Reading the interface between a minibinder and a bacterial hemerythrin-like protein

The surface in question is a helical face of a bacterial hemerythrin-like domain-containing protein, where leucines and other nonpolar residues lie among polar and charged side chains. The binder is a 68-residue minibinder. All structures and outcomes here come from computation, and no affinity is measured.

Target: MALESELTALTNALRKLHLALIEHTRIAYERIYGLVAGPGELLQLLTQAPEFAWLHPLSELMAWVDELLDPKRDPRPQPEEAAVVRNELSRMLGITPDPAHPFAARYLPVLQDSPHAVMAHAAVREALRSLAAAMGAARSTE

Starting binder: SKKRKNRRLKRLVKRNIKTFEDYIIEFGDYDPDVIDEFFDAAEDFLDKQNADDEVYELVKKAKKRYYR

Each mutant is made from the incumbent, the best design so far, and compared with it. Replacements always refer to the binder.

Q: Can p.Glu37His, in helix 2, out-bind the starting design in prediction?

A: No, it roughly ties, and the starting design stays. Neither settles into a reliable position on the target, so there are no dependable contacts to interpret.

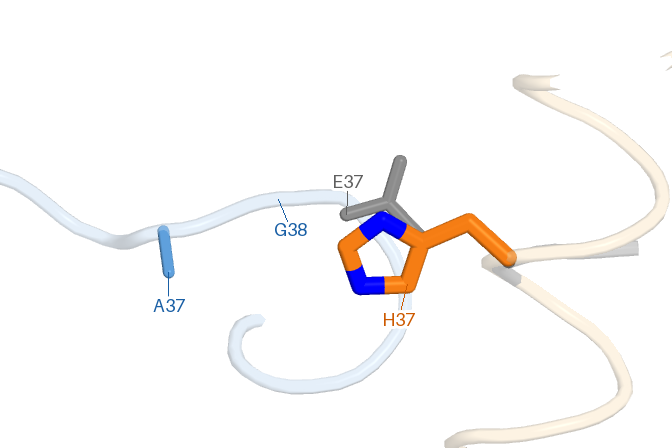
The p.Glu37His site near target Ala37 and Gly38, with the old binder laid onto the new pose, the old side chain gray, the new one orange and target residues blue. The close-ups each come from a single predicted structure, whose polar contacts are dashed; a bond that most other predictions lack is treated as absent in the text.

Q: Is p.Arg15Gly, in helix 1, predicted to improve on the incumbent?

A: Yes, by a wide margin, and it becomes the incumbent. The binder now has a credible pose, with Gly15 just grazing target Ser59, Glu60 and Ala63. Glycine has no side chain, so removing the long arginine probably lets the helix lie close to this patch.

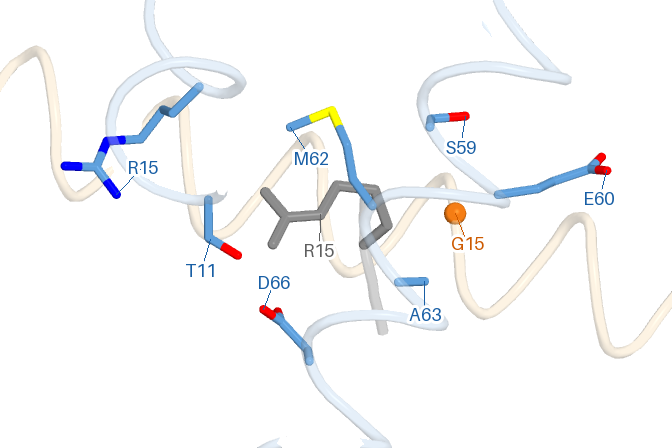
The p.Arg15Gly site with target Thr11, Arg15, Ser59, Glu60, Met62, Ala63 and Asp66.

Q: Does p.Lys18Arg, in helix 1, leave predicted binding unchanged?

A: No, it goes down, and the mutant is dropped. Lys18 rests on target Met62, Ala63 and Asp66, forming a salt bridge with the last. Arginine keeps that bridge but leaves Met62 and Ala63 for target Arg15. Lost packing and neighboring positive charges may explain the cost in this setting.

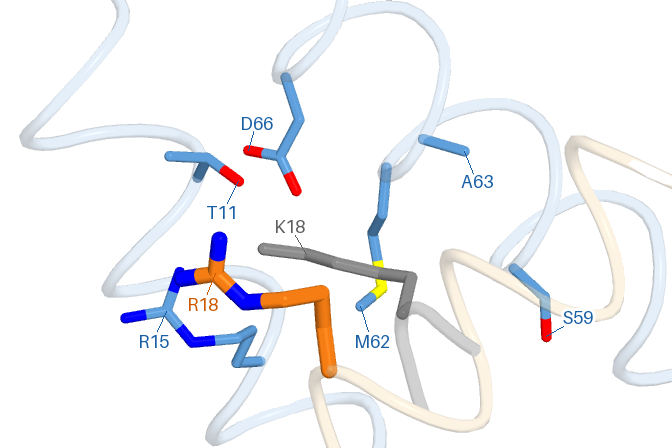
The p.Lys18Arg site with target Thr11, Arg15, Ser59, Met62, Ala63 and Asp66.

Q: Is p.Gly15Met expected to bind less or more avidly than the incumbent?

A: Much less avidly, so glycine stays. Methionine lies against target Ser59, Met62 and Ala63, while binder Lys18 loses its packing on Met62 and Ala63. Binder Arg11 gains contacts, including a salt bridge to target Glu67, but the added bulk seems to displace useful neighbors.

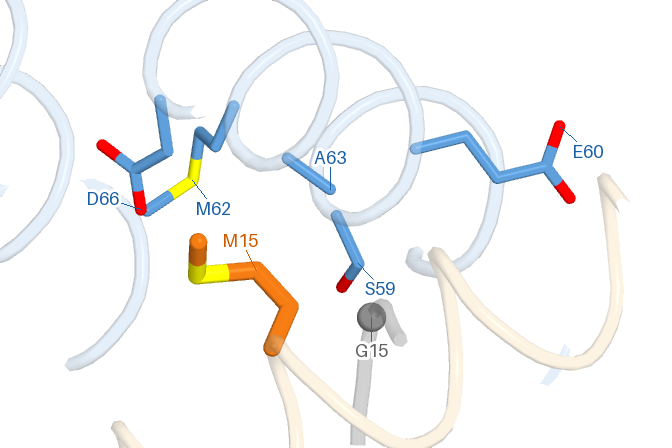
The p.Gly15Met site with target Ser59, Glu60, Met62, Ala63 and Asp66.

Q: Before p.Asp22Phe, in helix 1, goes on the order sheet, is it predicted to hurt binding?

A: Yes, binding suffers, and Asp22 stays. The aspartate lies against target Arg15, whereas the ring reaches Lys16 and Leu19 as well. The pose moves, and binder Lys14 loses its salt bridge to target Glu67. An acid plausibly suits this positive corner better than a bulky hydrophobe.

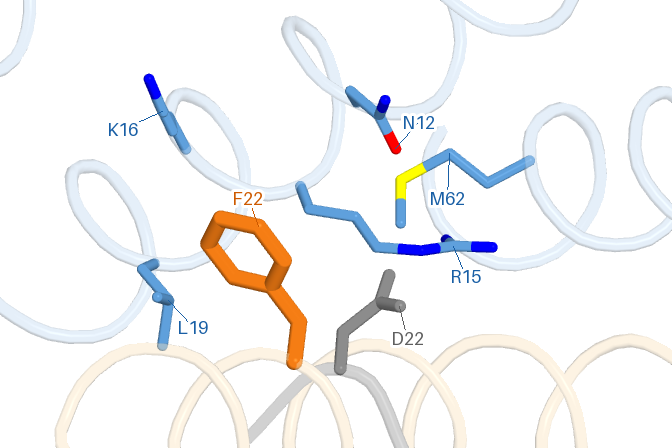
The p.Asp22Phe site with target Asn12, Arg15, Lys16, Leu19 and Met62.

Q: Can p.Glu37Ala out-bind the incumbent in the model?

A: No, it falls far short and is discarded. Glu37 touches target Gly40 and hydrogen-bonds to its backbone, while alanine makes no lasting contact. The binder shifts, suggesting that this polar link helps hold helix 2 in the incumbent's pose.

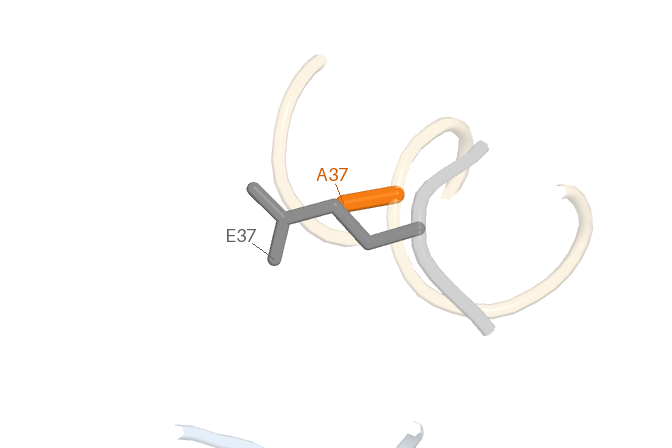
The p.Glu37Ala site, with the old binder laid onto the new pose and no target residue close enough to draw.

Q: Is p.Val34Trp, in helix 2, a predicted improvement?

A: No, it is a step backward, and valine stays. Val34 sits against target Pro39, and tryptophan covers Gly40 too. However, the pose changes and binder Lys18 comes off target Met62 and Ala63, so the large ring may be hard to accommodate.

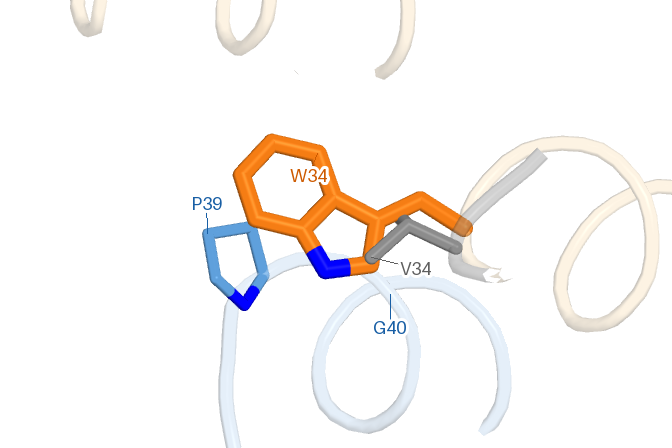
The p.Val34Trp site with target Pro39 and Gly40, the old binder laid onto the new pose.

Q: Does p.Phe20Met + p.Phe45Leu, spanning helices 1 and 2, leave predicted binding unchanged?

A: No, it rises sharply, and this mutant is the new incumbent. Phe20 rests on target Leu43, whereas Met20 lies against Pro39, Leu42 and Leu46. Leu45 keeps the old ring's contacts with target Thr47 and Gln48. The binder resettles, bringing its Arg11 onto target Ala63, Trp64 and Glu67 as its Lys14 leaves Glu67. Flexible methionine may fit the nonpolar patch better, but neither replacement is tested alone, so the credit belongs to the pair.

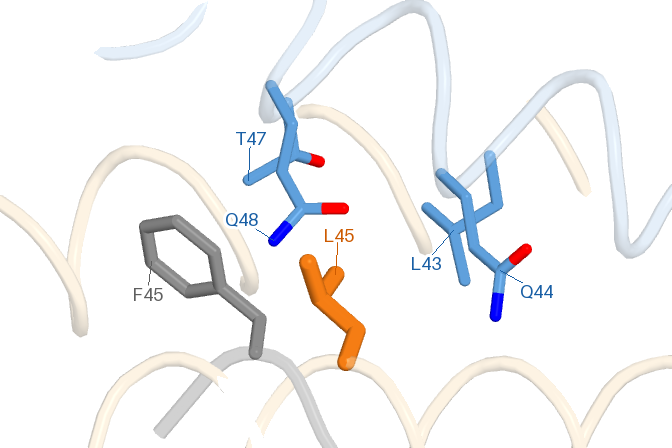
The p.Phe45Leu site with target Leu43, Gln44, Thr47 and Gln48.

Q: Is p.Gly15Met + p.Leu45Tyr modelled to bind less or more avidly than the incumbent?

A: Far less avidly, and neither replacement is kept. Gly15 only brushes target His18, Ser59, Met62 and Ala63, while methionine presses on the last three. Tyr45 keeps target Thr47 but loses Gln48, and binder Ile17 leaves target Leu43. Both replacements add bulk, and either could contribute.

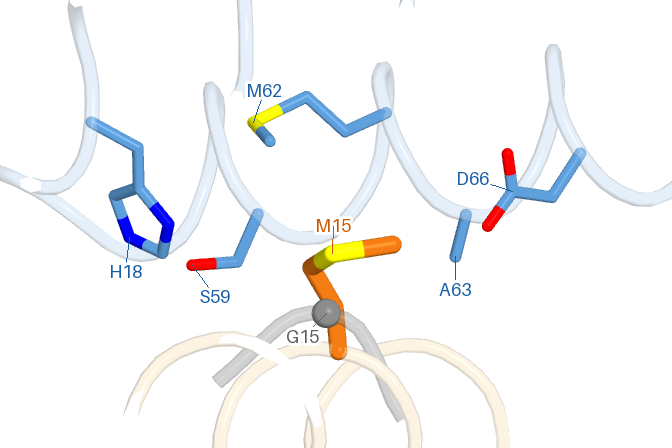
The p.Gly15Met site with target His18, Ser59, Met62, Ala63 and Asp66.

Q: Before we order p.Glu37Asp, is it expected to hurt binding?

A: No, it is essentially neutral, and the incumbent stands. In the present pose Glu37 only skims target Gly40, and aspartate does likewise. Shortening the side chain while keeping its charge seems to matter little here.

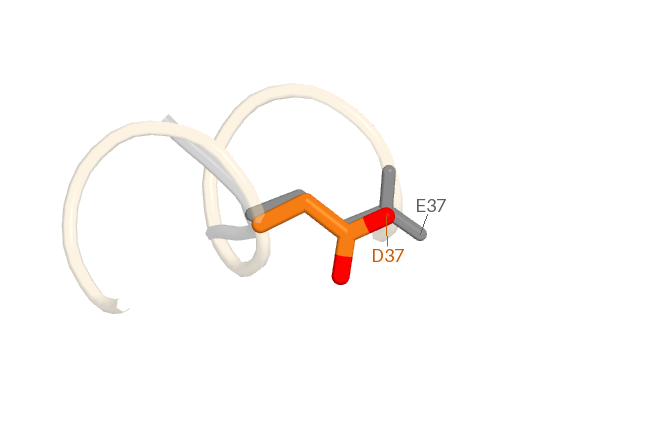
The p.Glu37Asp site, with no target residue close enough to draw.

Q: Can p.Gly15Met alone out-bind the present incumbent in prediction?

A: No, it falls short and is set aside. Methionine again meets target Ser59, Met62 and Ala63, and binder Arg11 loses its packing on target Glu60, Trp64 and Glu67. Filling this space apparently costs contacts one helical turn away.

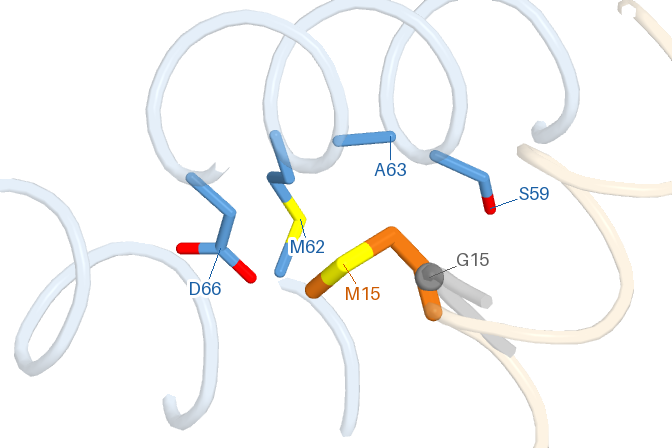
The p.Gly15Met site with target Ser59, Met62, Ala63 and Asp66.

Q: Is p.Gly15Met + p.Lys18Arg predicted to be an improvement?

A: No, it is roughly equal, so the incumbent remains. Met15 now reaches target Asp66 too, and binder Arg11 suffers the same losses. The incumbent's Lys18 bridges to Asp66 but sits beside the positive target Arg15. Arg18 keeps the bridge without that encounter, and binder Lys14 also pairs with Asp66. Arginine thus appears to offset methionine's cost, although it is unfavorable alone in the earlier setting.

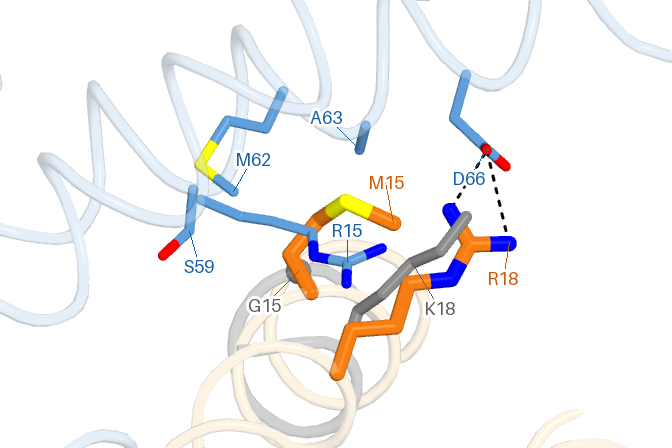
The p.Gly15Met + p.Lys18Arg sites with target Arg15, Ser59, Met62, Ala63 and Asp66.

Q: Does p.Gly15Met + p.Glu37Asp leave computed binding unchanged?

A: No, it drops steeply, and the pair is rejected. Met15 makes its usual contacts, binder Arg11 slips off target Glu60 and Glu67, and binder Lys14 leaves target Ala63. Asp37, like glutamate, just grazes target Gly40. The contacts do not clearly explain why this fares worse than methionine alone.

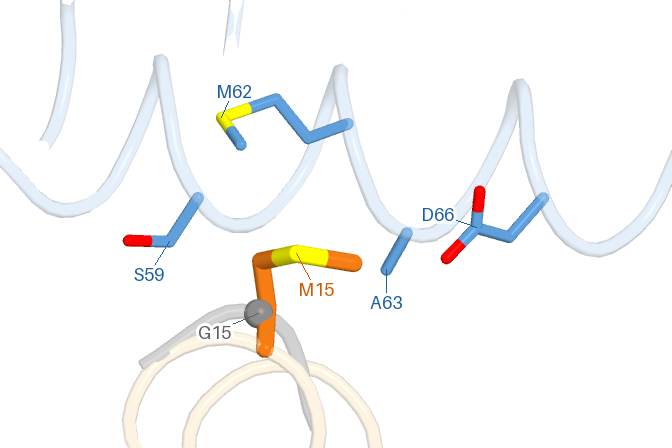
The p.Gly15Met site with target Ser59, Met62, Ala63 and Asp66.

Q: Should we expect p.Glu37Asp + p.Leu45Tyr to bind less or more avidly?

A: Much less avidly, so neither is carried forward. Asp37 still skims target Gly40, and tyrosine lies on target Thr47 and Gln48 as leucine does, so the contacts offer no explanation. The larger tyrosine is the likelier cause because Asp37 alone is neutral, though the two may act together.

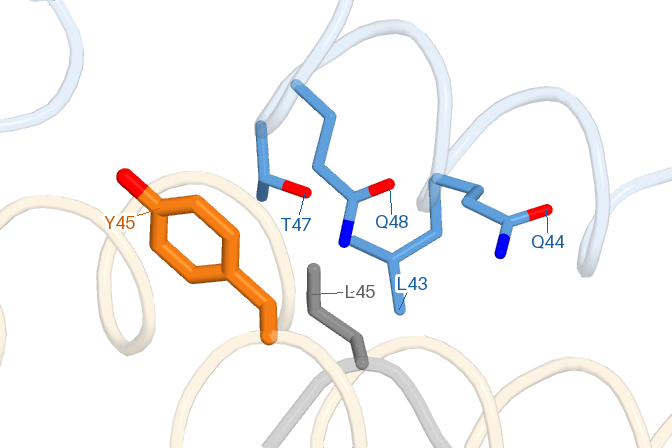
The p.Leu45Tyr site with target Leu43, Gln44, Thr47 and Gln48.

Q: Before p.Val34Asp joins the order sheet, does the model say it hurts binding?

A: Yes, binding suffers badly, and Val34 stays. Both residues lie against target Pro39, but the proline ring offers a carboxylate no polar partner. Drawing a charge out of water onto this surface is probably costly, and aspartate is also a poor helix former.

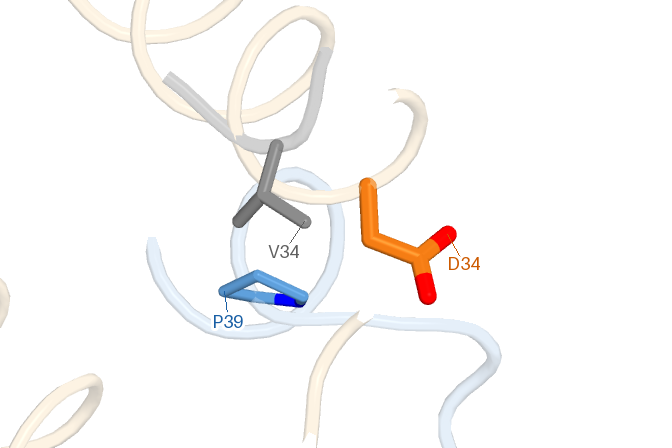
The p.Val34Asp site with target Pro39.

Q: Can p.Met20Phe + p.Leu45Tyr out-bind the incumbent in prediction?

A: No, it falls far short and is dropped. Phe20 returns to target Leu43, giving up methionine's contacts with Pro39, Leu42 and Leu46. Tyr45 only brushes target Thr47 and Gln48, where leucine packs, and binder Asn16 loses its packing on target Leu46. The rings seem to fit less well, but their separate costs are unknown.

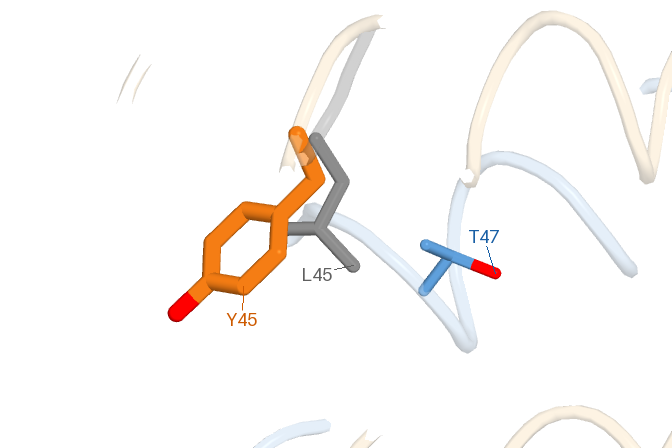
The p.Leu45Tyr site with target Thr47, the old binder laid onto the new pose.

The best design overall is p.Arg15Gly + p.Phe20Met + p.Phe45Leu. It has a confidently modelled interface and is predicted to bind far better than the start.

Final binder: SKKRKNRRLKRLVKGNIKTMEDYIIEFGDYDPDVIDEFFDAAEDLLDKQNADDEVYELVKKAKKRYYR

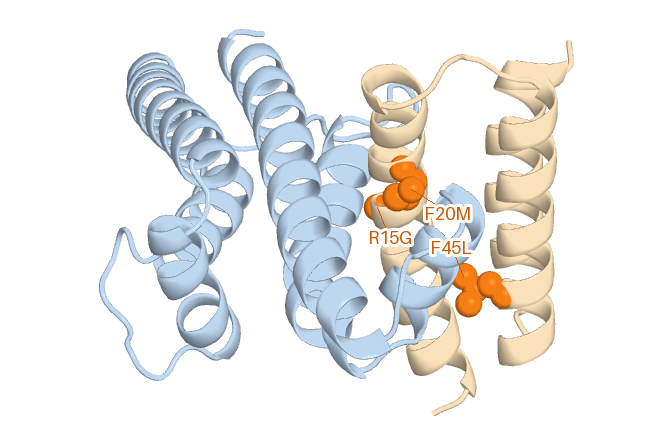
The whole final complex, with the target pale blue, the binder pale orange and side chains that differ from the start as orange spheres.

What does this target want? The predictions favor glycine at binder position 15, where helix 1 passes close to target Ser59 and Ala63. They favor nonpolar packing around target Pro39, Leu42, Leu43 and Leu46, supplied by binder Ile17, Met20, Ile24, Val34 and Phe38. Methionine at 20 is favored together with leucine at 45, which faces target Thr47 and Gln48.

Complementary charges flank this core in the model. Binder Arg8, Arg11 and Lys18 pair with target Glu60, Glu67 and Asp66 respectively, and binder Asp22 with target Arg15. Binder Asn16 hydrogen-bonds to target Thr47 and Ser59, Thr19 to target His18, and Asp44 to target Gln44. Of these binder positions, only 18 and 22 are tested. At binder position 37, either acid serves when nothing else changes.

The predictions argue against a long side chain at binder position 15, though methionine breaks even alongside Arg18. They also disfavor phenylalanine at 22, tryptophan or aspartate at 34 and, in the earlier pose, Arg18 alone or alanine at 37. Tyrosine at 45 is suspect, but it appears only in combinations. On this surface, a side chain that touches more of the target often displaces its neighbors, so judge each replacement by the whole interface.